# Substitutions in a nanobody against a SirB1 domain protein

An asparagine sits on a helix of the target, flanked by arginines, with an amide that can both donate and accept hydrogen bonds. It lies at the centre of the site considered here, on the Protein SirB1 N-terminal domain-containing protein from Puniceicoccales.

Target sequence: MRAELERLGPVGVSFLREAVLHPESSVGCAARELLESLTGGQPERVFRDFIRSFHYELETGVLLLDRVANPDVGMVDYERFLAEVSDRCRELLLHPSTAWEKCRILNRVIFGEYGFTGDMESFYDPRNSFLSEVVSRRRGIPISLSILYLLVADRCHLELSPIAFPGRFMVGCFLDADPFYIDVFEGGVFRGIEEIEEMLEPYQIELEPAVFAPCPVGEVLARCCRNLVNQYSREGDSDRVRLFTEYVNEFEAAYRLNDE

Starting nanobody: EVQLVESGGGLVQPGGSLTLSCAASGFTFSIANMAWYRQAPGKKRELVAGINVYGTTAYMDSVKGRFTISRDNAKNSVYLQMNSLRAEDTAVYYCAASHTDDFLRPESNLYWGQGTLVTVSS

The two are predicted to dock like this:
Amino acid sequence: MRAELERLGPVGVSFLREAVLHPESSVGCAARELLESLTGGQPERVFRDFIRSFHYELETGVLLLDRVANPDVGMVDYERFLAEVSDRCRELLLHPSTAWEKCRILNRVIFGEYGFTGDMESFYDPRNSFLSEVVSRRRGIPISLSILYLLVADRCHLELSPIAFPGRFMVGCFLDADPFYIDVFEGGVFRGIEEIEEMLEPYQIELEPAVFAPCPVGEVLARCCRNLVNQYSREGDSDRVRLFTEYVNEFEAAYRLNDE
Amino acid sequence: EVQLVESGGGLVQPGGSLTLSCAASGFTFSIANMAWYRQAPGKKRELVAGINVYGTTAYMDSVKGRFTISRDNAKNSVYLQMNSLRAEDTAVYYCAASHTDDFLRPESNLYWGQGTLVTVSS
Repeated sequence: MRAELERLGPVGVSFLREAVLHPESSVGCAARELLESLTGGQPERVFRDFIRSFHYELETGVLLLDRVANPDVGMVDYERFLAEVSDRCRELLLHPSTAWEKCRILNRVIFGEYGFTGDMESFYDPRNSFLSEVVSRRRGIPISLSILYLLVADRCHLELSPIAFPGRFMVGCFLDADPFYIDVFEGGVFRGIEEIEEMLEPYQIELEPAVFAPCPVGEVLARCCRNLVNQYSREGDSDRVRLFTEYVNEFEAAYRLNDE
Repeated sequence: EVQLVESGGGLVQPGGSLTLSCAASGFTFSIANMAWYRQAPGKKRELVAGINVYGTTAYMDSVKGRFTISRDNAKNSVYLQMNSLRAEDTAVYYCAASHTDDFLRPESNLYWGQGTLVTVSS
């Protein structure tokens, strides 16, 4: 495959750009690695092209975003790490088991054994929004830890969903009769709807029911970019504020074109 | 220079109405979540209403059904329509902006206006 694509030159590059957007994450990751070796990498443009494609796959989007700030991050190292974590989860998973029991194992491995936790001390550090930095530091914010959790769950064939609660992005599970939510920022604490409403009671705000539904992948990635605008604004990094603001505008434009 | 400029405050009788406006400049308004906060004398600043980039709104319980938050991205403005005003609504009202969906906590906001006073009394 690689040798034939290299022989095709520009045609092979065009094919790989489409394959980066493949719905299966393993195909997308492999295509991304080959594209980098053939093109020498233009991370800012590659991520912009991804946004404009309106074909969003979470793992692909997160990795392309990460390379905008961390161009030296190797895709092999990323895949090796996630494979290691997921292999450890699978060693402990019992069959048969409920989705709840499987999430308990994921929590033990991700938050217990690997030591991932919320970054309470430097919450607005831009490194908390990039997967490679979250992995190396074992620290993240609700959305980035949720993304990590989802990527591991996918490798364990556990279909979980991103949930965009105000102030606390979480992971949702709808596989069994009663849905539950996983508070990744608090080490994977399981929460029901009533408990989430109770957490928000001090703000005396009533939430729309749609907030409890899965968040579209494009929205997850746009929220990552908005968080980065906020984080770089706090640092006074006007160049990165401009860059990530443009990405947010690109997501909005892509949604408008595809809603009409 | 970032600016959030509130207007529309004033003195009003109980049961009356006011419309607060907040004009924004110096940042990209369309990608910001906007909120109205208020602070009565001797009280903590509290969230009144918020509106995210997609137009989804949230209201504190005591104002739901009486107040309406809205935004106009073409005018870089956010509004608070306040109806059926009560004495307990007396406060300085502040416009705030953030780029995160954590607009529920005041410390998450990047920018604040100087405030506009609303007084509800007979």

Every structure and effect described here comes from computational prediction, and none is measured. Residues are numbered sequentially along each chain, without an antibody numbering scheme. Each step alters the nanobody's parent sequence, meaning the best design so far.

## Step 1: Tyrosine at 30, tryptophan at 54, phenylalanine at 57

With tyrosine in place of Ser30, tryptophan in place of Tyr54 and phenylalanine in place of Thr57, the variant is expected to bind more weakly than the parent. In CDR2, Tyr54 hydrogen-bonds to target Glu219 and Arg226, while Ser30 (CDR1) and Thr57 (CDR2) make no lasting contact. The variant cannot be placed reliably, and either the lost Tyr54 hydroxyl or the added bulk could be responsible.

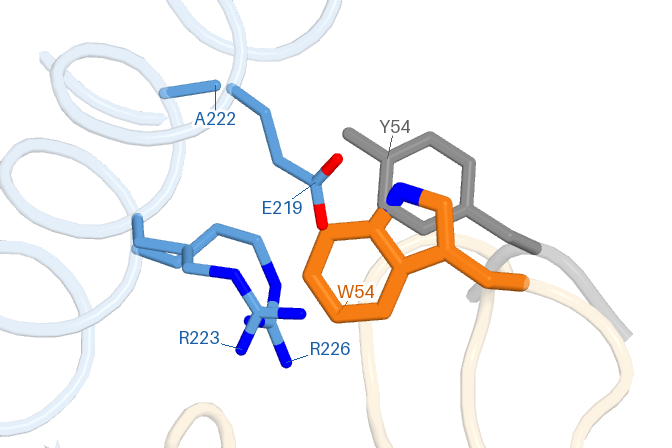
Tryptophan (orange) in place of Tyr54 (gray), with target Glu219, Arg223 and Arg226 (blue). In every panel, a dashed line is a polar contact in that particular model; a bond that most other predictions lack is treated as absent in the text.

## Step 2: Leucine at 100, tyrosine at 101, glutamate at 108

Leucine in place of Thr100, tyrosine in place of Asp101 and glutamate in place of Ser108 together lose on predicted affinity. In the parent's CDR3, Thr100 rests against target Asn230, Asp101 forms a salt bridge with target Arg223, and Ser108 hydrogen-bonds to target Tyr124 and Arg234. The new contacts are uncertain. Removing a negative charge beside an arginine is a plausible cost, though it is not tested alone.

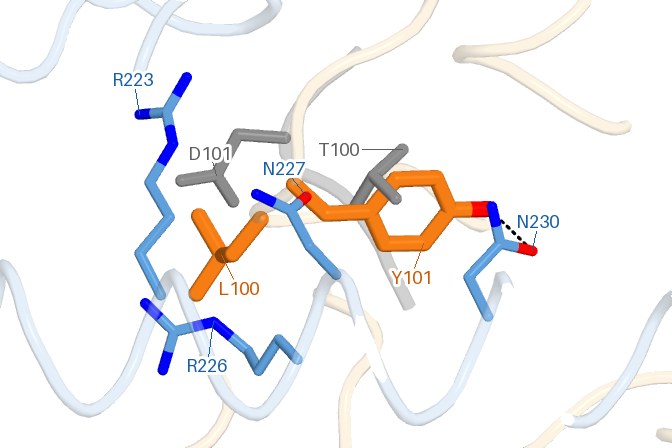
Tyrosine in place of Asp101 and leucine in place of Thr100, with target Arg223, Arg226 and Asn230.

## Step 3: Valine at 98

For valine in place of Ser98, the prediction is, in short, much worse. This CDR3 serine only grazes target Asn230, and the variant has no dependable pose, so the contacts do not explain the loss.

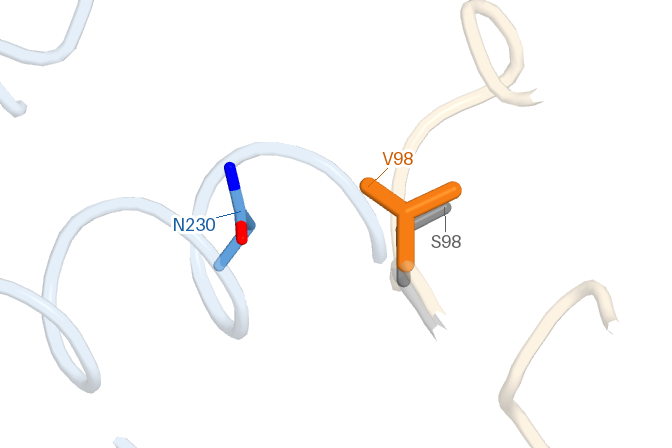
Valine in place of Ser98, with target Asn230.

## Step 4: Tryptophan at 54, isoleucine at 104, threonine at 109

Tryptophan in place of Tyr54, isoleucine in place of Leu104 and threonine in place of Asn109 are predicted to weaken binding greatly. In CDR3, Leu104 lies against a hydrophobic patch formed by target Tyr203 and Ile205, while Asn109 hardly reaches target Arg234. The variant's placement is unresolved. Isoleucine branches closer to the backbone and may fit that patch poorly, but the Tyr54 hydroxyl is also gone.

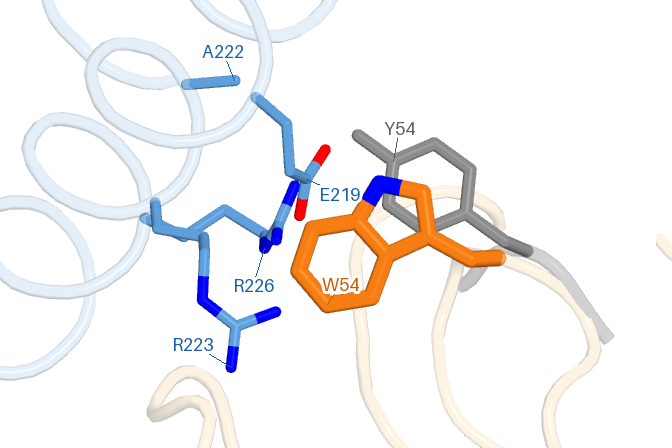
Tryptophan in place of Tyr54, overlaid on the parent's pose, with target Glu219 and Arg226.

## Step 5: Threonine at 110

Against the parent, threonine in place of Leu110 loses heavily on predicted affinity. This CDR3 leucine spans target Asn230, Ser233 and Arg234. No trustworthy complex emerges for threonine, which is probably too short and polar to cover the same surface.

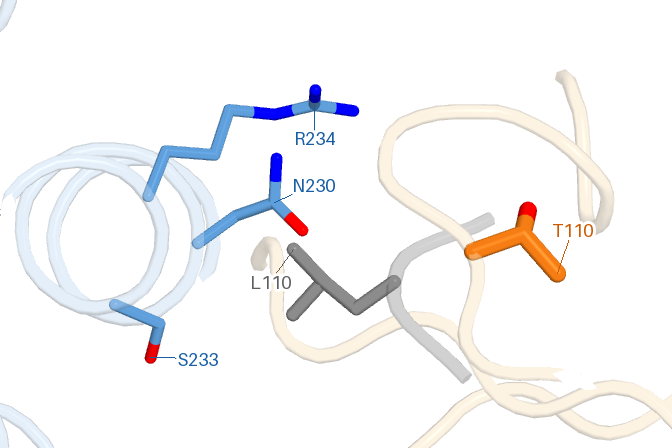
Threonine in place of Leu110, overlaid on the parent's pose, with target Asn230, Ser233 and Arg234.

## Step 6: Serine at 100

The computed verdict on serine in place of Thr100 is much better. Serine still rests against target Asn230, and new contacts appear elsewhere: Ser98 hydrogen-bonds to that asparagine, Asp101 gains a backbone hydrogen bond with target Asn227, and framework Lys64 meets target Gln204. Removing a methyl group may let CDR3 settle closer to the helix. This variant becomes the parent sequence.

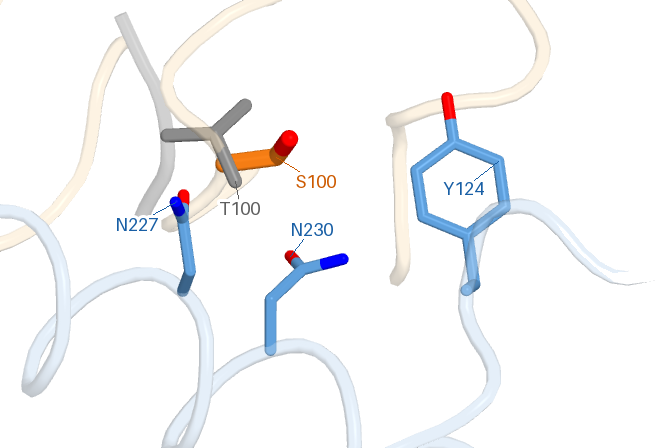
Serine in place of Thr100, with target Tyr124, Asn227 and Asn230.

## Step 7: Aspartate at 98

Aspartate in place of Ser98 is expected to give far weaker binding. The parent's serine now hydrogen-bonds to target Asn230, whereas the variant's contacts cannot be assigned. A charged group may be costly to strip of water here.

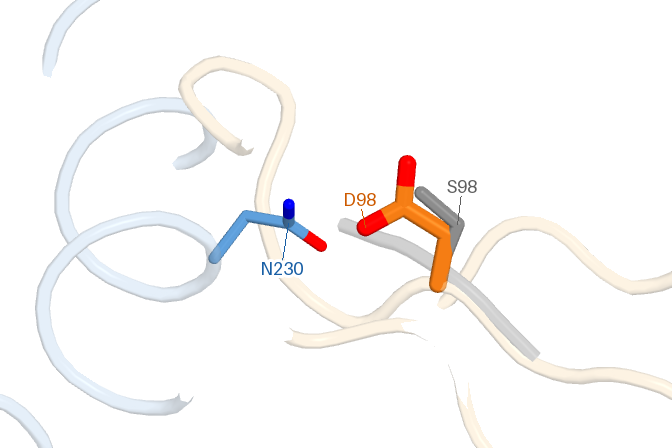
Aspartate in place of Ser98, overlaid on the parent's pose, with target Asn230.

## Step 8: Phenylalanine at 99

Phenylalanine in place of His99 wins on predicted affinity. Both CDR3 residues lie against target Val229 and Asn230 and make a backbone hydrogen bond with the latter. Since the partners are unchanged, the gain may come from a more hydrophobic ring beside the valine. Phe99 is carried forward.

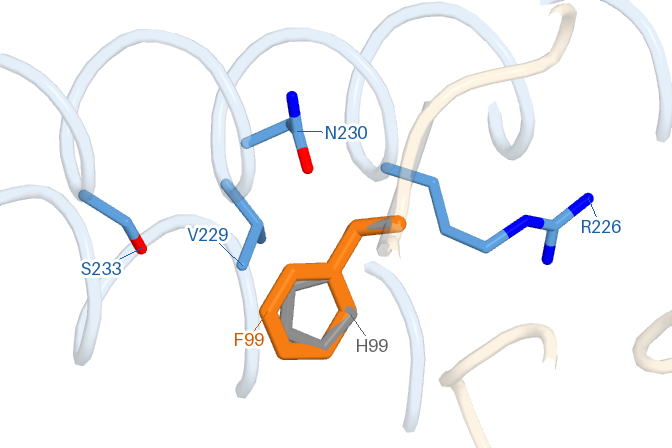
Phenylalanine in place of His99, with target Val229 and Asn230.

## Step 9: Lysine at 108

Put briefly, lysine in place of Ser108 is predicted to be much worse. Ser108 makes a backbone hydrogen bond with target Arg234, and the lysine variant finds no convincing pose. A long, positive side chain could crowd or repel that arginine.

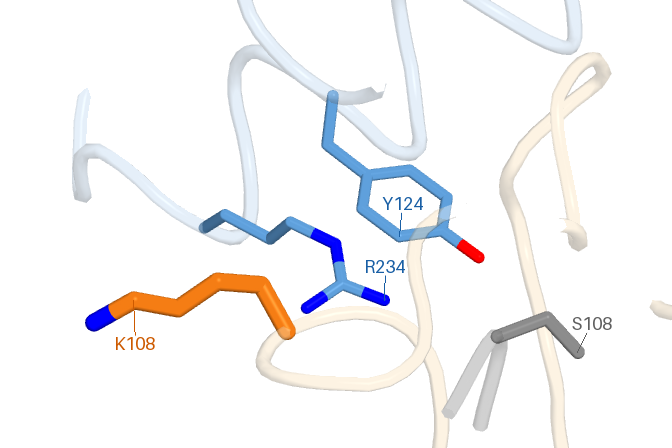
Lysine in place of Ser108, overlaid on the parent's pose, with target Tyr124 and Arg234.

## Step 10: Leucine at 102

With leucine in place of Asp102, modelled binding is far weaker than the parent's. This CDR3 aspartate touches target Phe123 and Tyr124 and hydrogen-bonds to the tyrosine. Where leucine would sit is unclear, but its side chain cannot form hydrogen bonds, which may explain the loss.

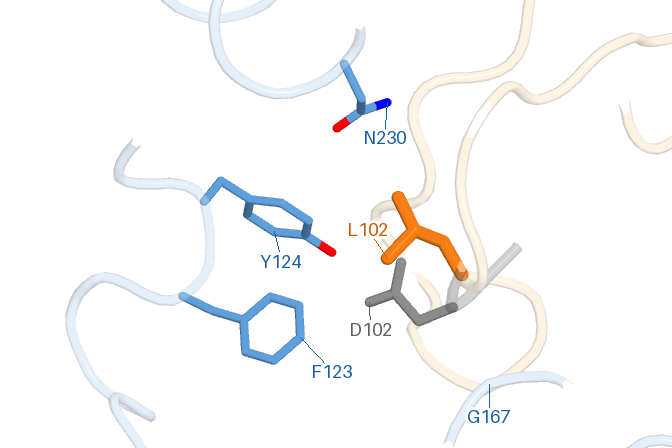
Leucine in place of Asp102, with target Phe123 and Tyr124.

## Step 11: Asparagine at 100, alanine at 108, isoleucine at 111

Asparagine in place of Ser100, alanine in place of Ser108 and isoleucine in place of Tyr111 lose by a wide margin on computed affinity. The parent's serines contact target Asn230 and Arg234 respectively, while Tyr111, ending CDR3, just brushes target Ser233. The variant's geometry is uncertain. Crowding at position 100 would agree with step 6, but the effects cannot be separated.

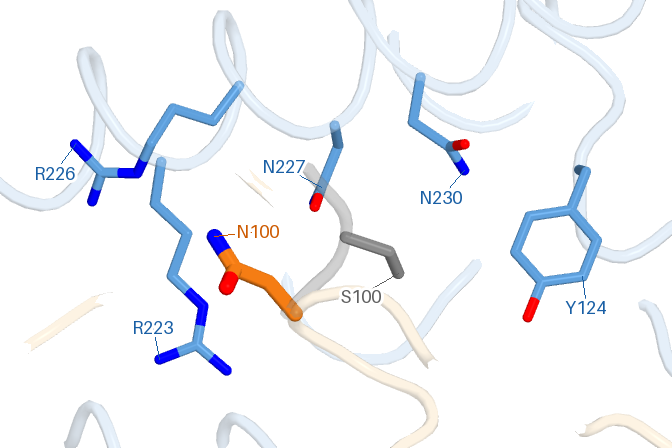
Asparagine in place of Ser100, with target Tyr124, Asn227 and Asn230.

## Step 12: Valine at 100 and 104, phenylalanine at 108

For valine in place of both Ser100 and Leu104, with phenylalanine in place of Ser108, the prediction comes down to much worse. The original residues engage target Asn230, the Tyr203 and Ile205 patch, and Arg234 respectively, and their replacements yield no reliable arrangement. Renewed branching at 100, shorter reach at 104 and bulk at 108 could each contribute.

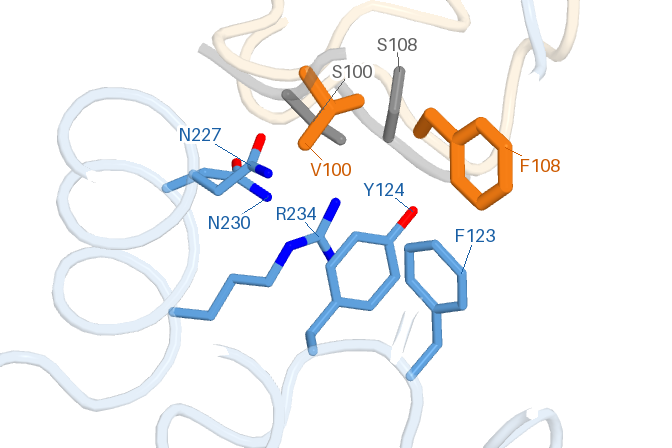
Phenylalanine in place of Ser108 and valine in place of Ser100, with target Tyr124, Asn230 and Arg234.

## Step 13: Leucine at 58, valine at 98, methionine at 109

Leucine in place of Ala58, valine in place of Ser98 and methionine in place of Asn109 are expected to strengthen binding. In CDR2, leucine keeps alanine's contact with target Ile205 and offers more hydrophobic surface. In both this parent and the variant, positions 98 and 109 only skim target Asn230 and Arg234.

Elsewhere, target Arg226 gains a backbone hydrogen bond with Phe99 and a salt bridge with Asp101, and Leu104 reaches target Pro166. Hydrogen bonds are lost between Tyr54 and target Arg226, Asp101 and target Asn227, and Asp102 and target Tyr124.

No single substitution can take the credit, and all three are carried forward. Val98 is strongly unfavorable in step 3, so its effect appears to depend on the surrounding sequence.

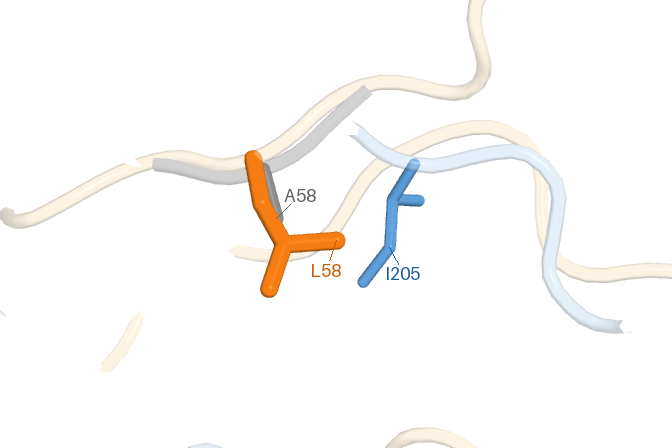
Leucine in place of Ala58, with the previous parent overlaid on the new pose beside target Ile205.

## Step 14: Tryptophan at 110

Tryptophan in place of Leu110 loses badly on predicted affinity. The leucine now leans on target Arg234, and tryptophan leaves the complex poorly defined. Taken with step 5, this suggests a need for a hydrophobic side chain of moderate size.

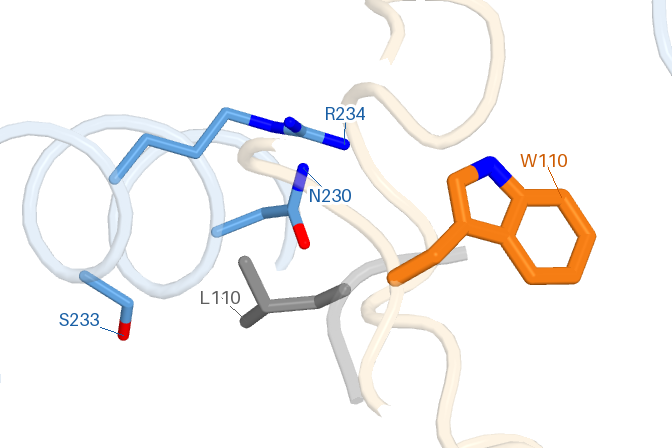
Tryptophan in place of Leu110, overlaid on the parent's pose, with target Asn230, Ser233 and Arg234.

## Step 15: Tryptophan at 59

In a word, the predicted effect of tryptophan in place of Tyr59 is neutral. This CDR2 tyrosine has only glancing contact with target Gln204 and Ile205, and tryptophan adds an equally faint touch on target Tyr203. The position seems peripheral, and the parent keeps Tyr59.

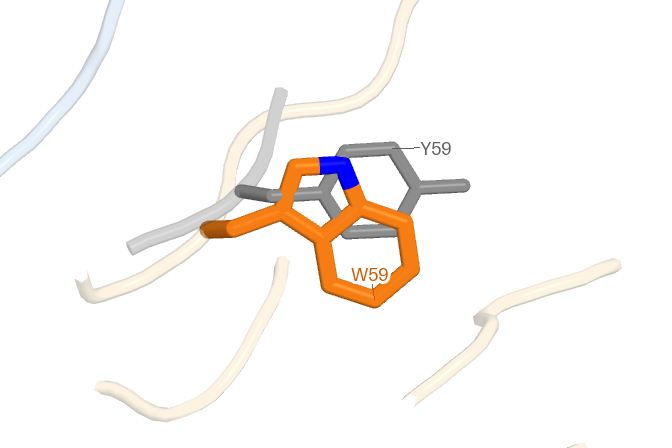
Tryptophan in place of Tyr59, with no target residue near enough to draw.

## The resulting design

The best design carries Leu58, Val98, Phe99, Ser100 and Met109. It has a confidently modelled interface and is predicted to bind far better than the starting nanobody.

Final sequence: EVQLVESGGGLVQPGGSLTLSCAASGFTFSIANMAWYRQAPGKKRELVAGINVYGTTLYMDSVKGRFTISRDNAKNSVYLQMNSLRAEDTAVYYCAAVFSDDFLRPESMLYWGQGTLVTVSS

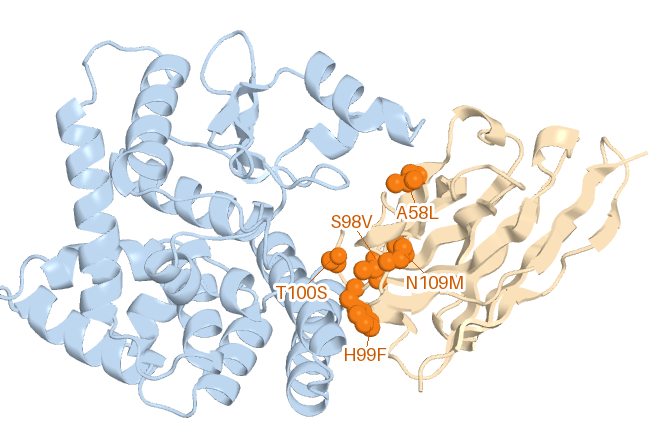
The final complex, with the target pale blue, the nanobody pale orange and the substituted side chains as orange spheres.

## What this target wants from a binder

The predictions favor a CDR3 fitted closely to the helix bearing target Asn230. The clearest gains come from a small serine at binder position 100 and a hydrophobic ring at 99, beside target Val229. Around them, Asp101 pairs with target Arg223 and Arg226, Ser108 and Leu110 engage target Arg234, and aspartate is preferred to leucine at 102.

Binder leucines at 58 and 104 cover the patch around target Ile205, although neither position is tested alone. In CDR1, the unaltered Thr28 and Ile31 rest against target Thr245.

The predictions argue against aspartate at 98, threonine's extra methyl at 100, lysine at 108, and either a short polar residue or a bulky ring at 110.